A binder at this site had to cover a small patch of hydrophobic helix side chains while accommodating the acidic, basic and backbone groups around it, which are costly to take out of water unless they find new partners. The target was a bacterial response regulatory domain-containing protein, and the binder was a nanobody. All structures and binding effects described here were predicted by computation, not measured.

Target sequence: MKKKFNILIVDDDPQIHKIIGKMLPMETYTVRSSFSGPEALLNIEKEKPDLVILDIMMPKVSGIEVCNKIKGNQATSDIMVLILSAKDAQEDRIEGLAHGADDYIAKPFHMRHLIRKIEHMLQNKNSMTVSQ

Starting nanobody: QVQLQESGGGLVQAGGSLRLSCVASGRISDDYLMVWFRQAPGKERKFVAAILEGSTYYAESVKGRFTISRDNAKNTVHLQMNSLKPEDTAVYYCHSLDMPSLRRYWGKGTQVTVSS

Computed backbone of the complex, before any changes:
């Protein structure tokens, strides 16, 4: 069997999980769900995903905090992080990217745009620079 | 390959000003996030300010005192630091994300010391 890419969706809105799960081809992707930041961090520890789709506007624990924990830990820093944000949340996008997120997509999103973003990110997964 | 080089650090009295510069060399796209971080002795690296496509974002602790700006003609980003406080003492790092390639680069840092 061809190994599938592991995608973790982190959003407190169940409709987002349904929409994204319907959009991602099951022959290419294994999709898991977390509905809070703490749950996401536990699920990442249990099974490391290739990419996390991360809502930054979650209550209690922001997606920025989750992104920081993923990118600040050498064991998980190679996980690609795609931020979900509202269309008018430019400052939240910049903050997320500044804290290590790899790209963003605005809600609502089109199927083709989401798929292209994920493909592009996974193609670049091991292209991170080490020039420090 | 992109290389980042910071300059403009130094020793300054509280209430004074410094202007940091970060020059990006090599191949970069026009779609390029630039970020300043700082790291005080014994503390974690913290976000200071960022700029992407003319939009800016600041940490609350520096808002109103620091201004990030970009000179696209020279691939240079500046951090104007006014009303400096001793708690601003840190090594300041320039960081970039090239949005099309998703590659990240770090500078070596420049020391800022604010004396009382």
């Amino acid at each position: 069997m061809k190994k599938k890419f592991n995608i973790l969706i982190v959003d407190d809105d169940p409709q987002i999980h349904k929409i994204i799960g319907k959009m991602l081809p099951m022959e290419t992707y294994t999709v898991r769900s977390s509905f809070s930041g703490p749950e996401a961090l536990l699920n990442i520890e249990k099974e490391k995903p290739d990419l996390v789709i991360l809502d930054i506007m979650m209550p209690k624990v922001s997606g920025i905090e989750v992104c920081n924990k993923i990118k600040g830990n050498q064991a998980t820093s190679d996980i690609m992080v795609l931020i979900l944000s509202a269309k008018d949340a430019q400052e939240d996008r910049i903050e997320g990217l500044a804290h290590g997120a790899d790209d963003y997509i605005a809600k609502p999103f089109h199927m083709r745009h989401l798929i292209r973003k994920i493909e592009h990110m996974l193609q670049n997964k091991n292209s991170m620079t080490v020039s420090q | 390959q992109v290389q980042l080089q910071e300059s403009g650090g130094g020793l300054v009295q509280a209430g004074g000003s410094l202007r940091l510069s970060c020059v990006a060399s090599g191949r970069i796209s026009d779609d390029y996030l630039m970020v300043w971080f700082r790291q005080a002795p014994g503390k974690e690296r913290k976000f200071v300010a960022a700029i992407l496509e003319g939009s800016t974002y600041y940490a609350e602790s520096v808002k109103g005192r620091f201004t990030i700006s970009r000179d696209n003609a020279k691939n240079t980003v500046h951090l104007q630091m006014n009303s400096l406080k001793p708690e601003d003492t840190a090594v300041y790092y320039c960081h970039s994300l090239d949005m099309p390639s998703l590659r990240r680069y770090w500078g070596k840092g420049t020391q800022v010391t604010v004396s009382s």

Numbering is sequential along each chain, with no antibody scheme applied. At the start, the nanobody's CDR1, CDR2 and framework residue F47 covered the target helix running from Q90 to H99. CDR3 reached the following loop and a second helix bearing target H120, M121 and N124.

Round 1 made L33→R in CDR1, where the leucine rested against target L97. With the starting design as the baseline, the mutation sharply lowered predicted affinity. No reliable binding pose emerged, probably because a charged group was poorly suited to this hydrophobic contact.

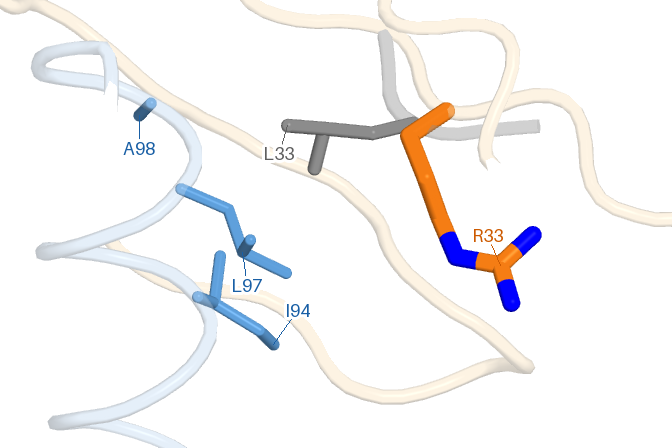
L33→R, laid onto the earlier pose near target I94, L97 and A98, with the old side chain gray, the new one orange and target residues blue. Only one of the repeated predictions is pictured each time, with dashes for its possible hydrogen bonds; the text goes by what most predictions agree on, which may be fewer bonds.

Round 2 made R104→S in CDR3. The arginine lay against target G100 and hydrogen-bonded to the backbone of target L97, G100 and A101. The mutation rendered the binder far less potent in the prediction, and the complex could not be modelled with confidence. Arginine can donate hydrogen bonds to several backbone carbonyls at once, and serine was presumably too short to reach them.

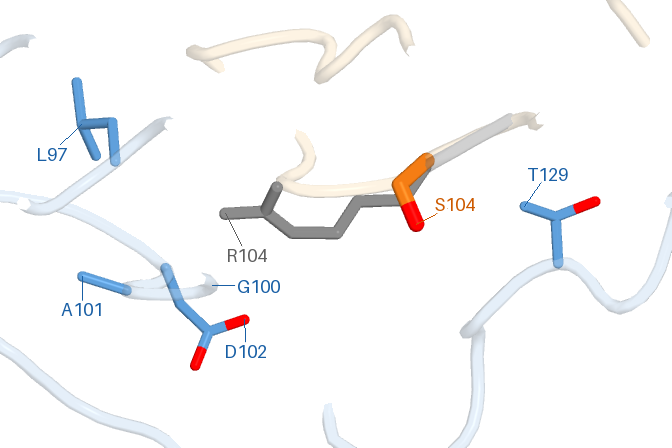
R104→S, laid onto the earlier pose near target L97, G100, A101 and D102.

Round 3 combined T56→V in CDR2 with R104→S. The threonine only grazed target E91 and I94, while the arginine held the loop backbone. For predicted binding, the pair was strongly detrimental, again leaving no dependable pose. R104→S had done as much alone, so the valine's own effect remained unknown.

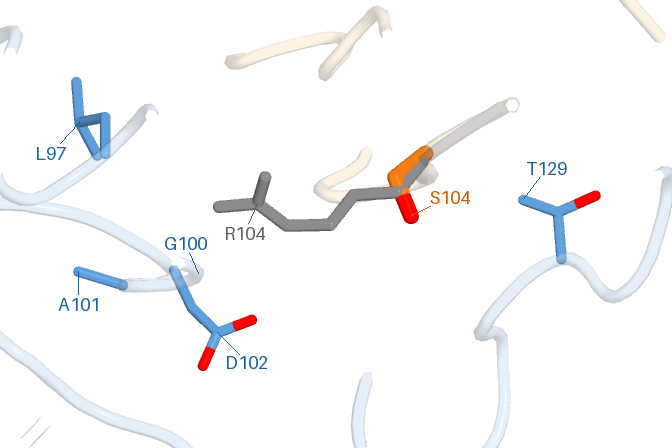
R104→S from the double mutant, laid onto the earlier pose near target L97, G100, A101 and D102.

Round 4 made M99→V in CDR3, where the methionine contacted target L97. The binder bearing it was predicted to underperform the best design so far by a wide margin. Its placement became uncertain. Valine is also hydrophobic, but it is short and branched, so methionine's reach and flexibility may have mattered.

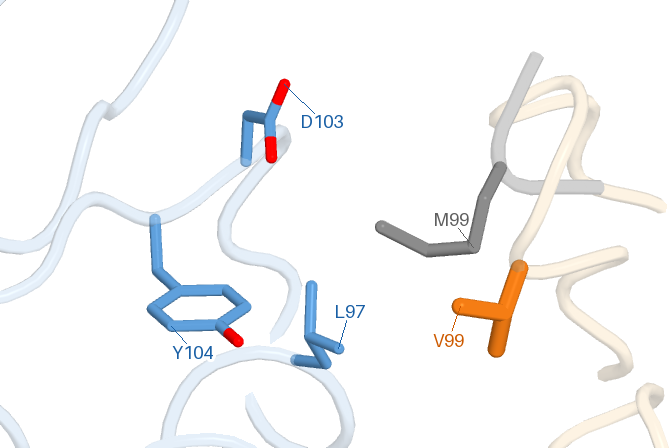
M99→V beside target L97, D103 and Y104.

Round 5 altered the binder by T56→N, at the edge of target E91 and I94, and R104→K, at the arginine bonded to the target loop. Its modelled grip was greatly loosened, and no convincing pose was found. Lysine kept the charge but lacked arginine's broad hydrogen-bonding head, a plausible cause, although this round could not separate the mutations.

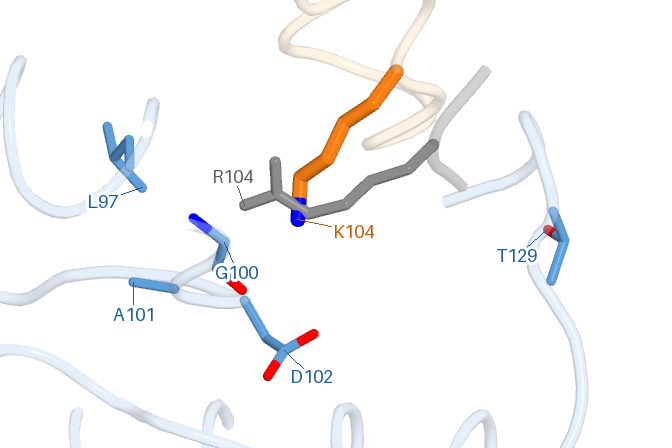
R104→K near target L97, G100, A101 and D102.

Round 6 made Y57→A in CDR2. The tyrosine lay across target E91, I94 and E95 and hydrogen-bonded to E95. Here predicted binding improved, and the variant became the best design so far. Alanine still touched E91 and I94, and binder F47 now met E95. Removing the ring may have let the helix settle against the framework, outweighing the loss of a hydrogen bond that water could replace.

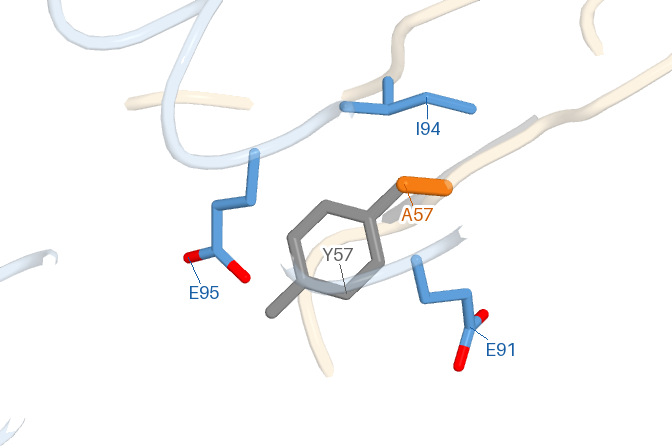
Y57→A beside target E91, I94 and E95.

Round 7 made Y58→W in CDR2, where the tyrosine just brushed target E91. Against the Y57→A design, predicted affinity stayed near baseline, and the mutation was not kept. Tryptophan made the same marginal contact, suggesting that the larger ring had little to cover. A new hydrogen bond from binder S55 to target Q90 brought no clear benefit.

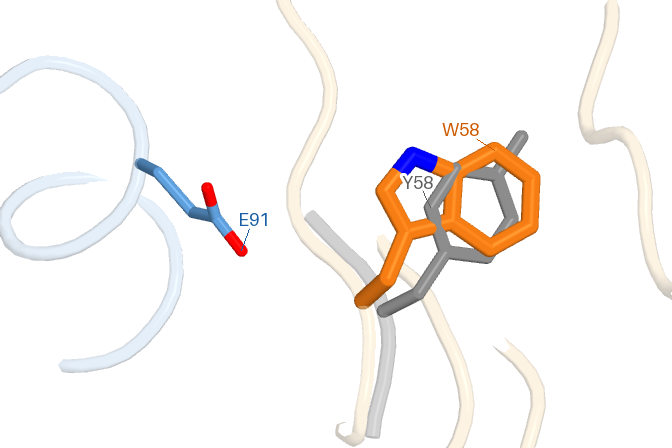
Y58→W beside target E91.

Round 8 made L97→D in the binder's CDR3. This leucine had only glancing contact with the target's own L97, A101 and D102. The mutation left the binder much less potent in the model, with no trustworthy pose. Aspartate may have been repelled by target D102, or the leucine may have helped shape CDR3, a role that its light target contacts would not reveal.

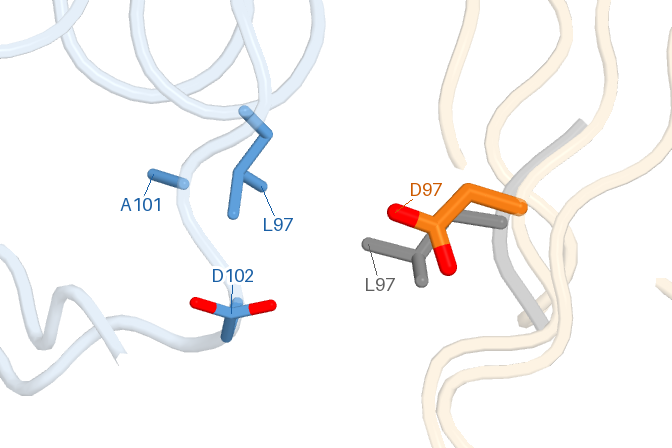
Binder L97→D near target L97, A101 and D102.

Round 9 made L102→Y in CDR3, where the leucine sat against target H120, M121 and N124. The mutation was predicted to be beneficial and was carried forward with Y57→A. Tyrosine kept those neighbors, extended to target M80, D102 and D103, and hydrogen-bonded to D103 and H120. Binder M99 also gained contact with D103. A ring with a polar tip seemed well matched to this mixture of methionines and polar side chains.

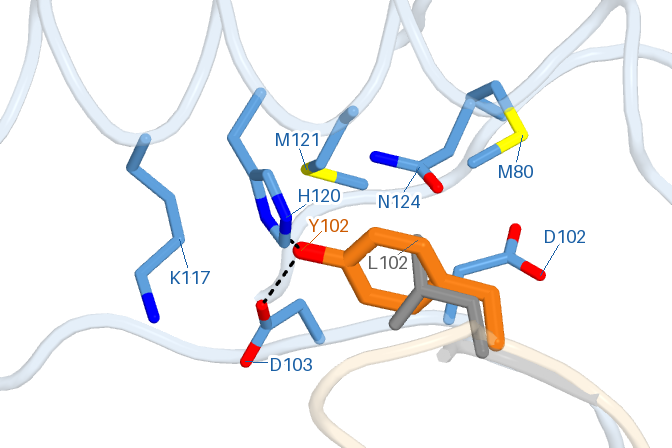
L102→Y among target M80, D102, D103, H120, M121 and N124.

Round 10 made R104→M, replacing the arginine bonded to the backbone of target L97, G100 and A101. This binder fell far short of the best design so far in predicted binding and could not be placed reliably. Methionine offered length without side-chain hydrogen-bond donors, suggesting that reach alone was insufficient.

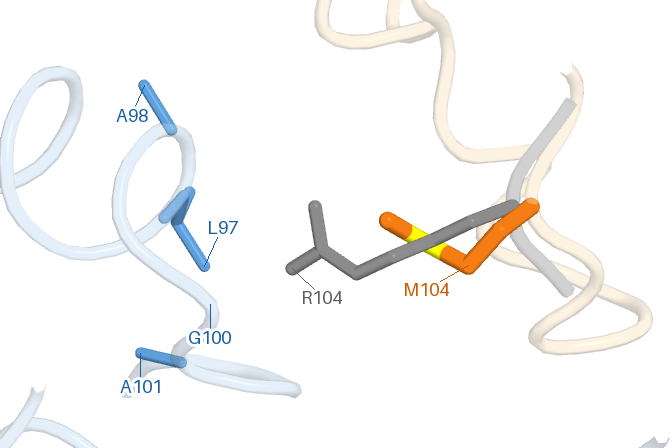
R104→M, laid onto the earlier pose near target L97, A98, G100 and A101.

Round 11 altered the same loop-binding arginine by R104→K, this time alone. The predicted grip was greatly loosened. Lysine formed a salt bridge with target D102, but retained a backbone hydrogen bond only to G100 and lay near the like-charged target K71. Together with serine and methionine, it suggested that the site needed arginine's particular array of donors, beyond length or charge.

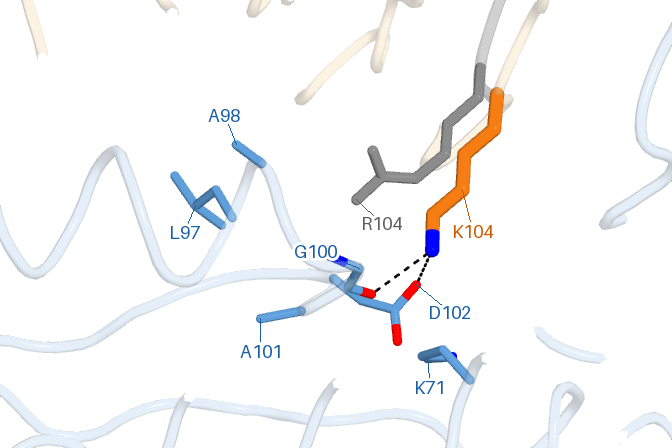
R104→K near target K71, L97, G100, A101 and D102.

Round 12 paired V35→R in CDR1 with P100→L in CDR3. The valine touched target A98, and the proline's backbone hydrogen-bonded to target H120. Predicted binding deteriorated, and the pose shifted. R35 bonded to the backbone of target L97, G100 and A101, while L100 lost the H120 bond and only skimmed target Q123. Binder F37, L97 and S101 gained contacts, but binder F47, L52 and A57 lost theirs with target E95, I94 and E91, respectively. Giving up that helix coverage may have been the cost, though neither mutation was tested alone.

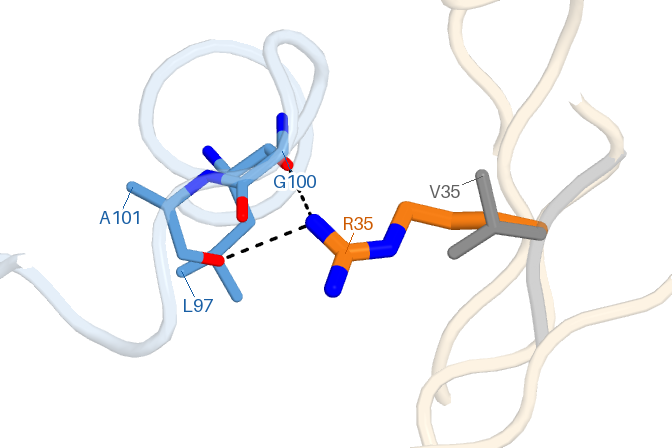
V35→R near target L97, G100 and A101, with the old binder laid onto the new pose.

Round 13 combined P100→R and S101→T in CDR3. The proline made the backbone bond to target H120, and the serine lightly touched target N124. Relative to the best design so far, the pair raised predicted affinity, and both were kept. The new residues made the same contacts as the old, so contacts did not explain the gain, and neither mutation could be credited individually.

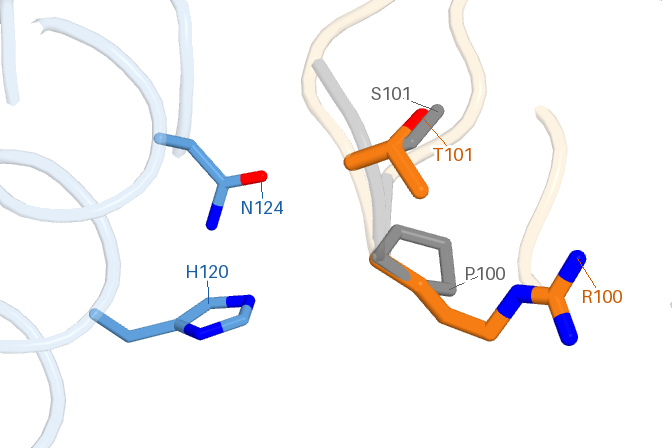
P100→R and S101→T beside target H120 and N124.

Round 14 combined binder L97→K and Y102→L. The leucine skirted target L97, A101 and D102, while the tyrosine spanned target M80 to N124 and hydrogen-bonded to D103. The pair made the binder far less potent by prediction. K97 gained a salt bridge to target D102 and bonds to the A101 and D102 backbone. L102 reached target M128 but lost M80, D102 and D103. Binder L33 and M99 also lost contacts, and R104 lost its bond to target L97. Undoing round 9 probably contributed, and the lysine may have disturbed the neighboring arginine.

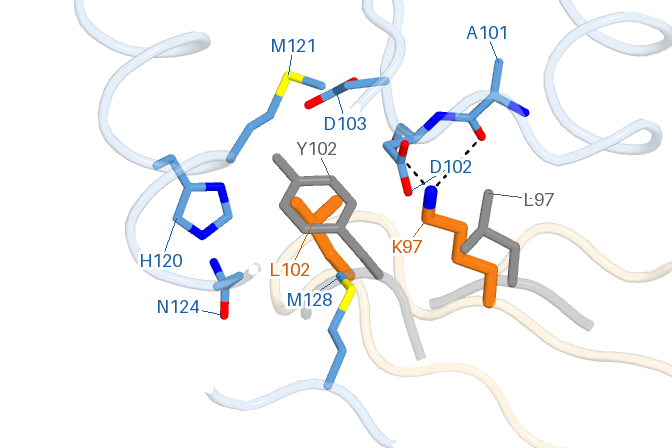
Y102→L and binder L97→K near target A101, D102, D103, H120, M121 and N124.

Round 15 made L33→F in CDR1, where the leucine now touched target L97 and A98. For predicted binding, the mutation was detrimental and was not kept. Phenylalanine added contact with target I94, binder L52 reached target Y104, and binder Y102 regained a hydrogen bond to H120. These gains did not account for the decline, though the ring may have been too bulky for the space.

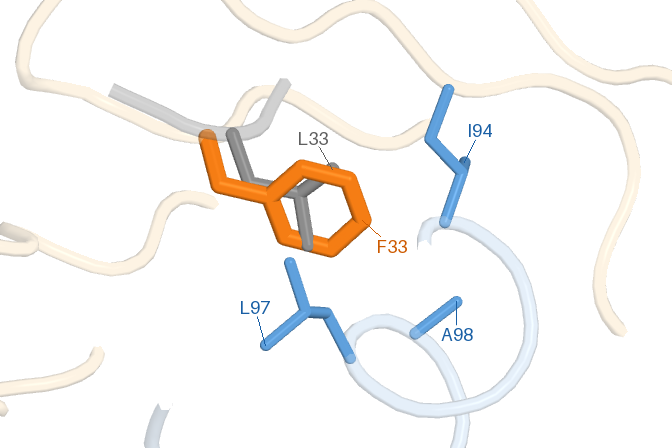
L33→F beside target I94, L97 and A98.

The best design overall came from round 13 and carried Y57→A, P100→R, S101→T and L102→Y. It was predicted to bind far better than the start, with a confidently modelled interface that also included a salt bridge from framework K63 to target E91.

Final nanobody: QVQLQESGGGLVQAGGSLRLSCVASGRISDDYLMVWFRQAPGKERKFVAAILEGSTAYAESVKGRFTISRDNAKNTVHLQMNSLKPEDTAVYYCHSLDMRTYRRYWGKGTQVTVSS

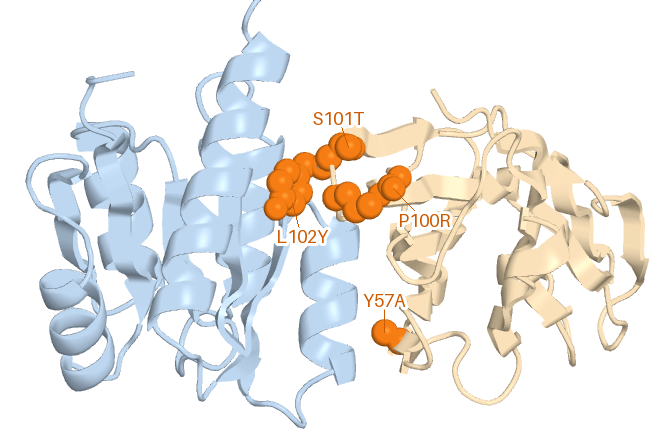
The final complex, with the target pale blue, the binder pale orange and side chains that differ from the start as orange spheres.

The predictions favored hydrophobic cover for target I94, L97 and A98, supplied by binder L33, V35, F47, L52 and M99. Leucine was preferred to arginine or phenylalanine at position 33, methionine to valine at 99, and small alanine to tyrosine at 57. At the target's L97, G100 and A101 backbone, they strongly favored binder R104 over every substitute tried. Between target M80, D103 and the H120 helix, they favored binder Y102, with its ring and hydrogen-bonding tip, alongside R100 and T101 as a pair. They argued against charged residues at binder positions 33 and 97, although lysine at 97 was tested only in combination, and against trading established backbone bonds or helix coverage for new polar contacts.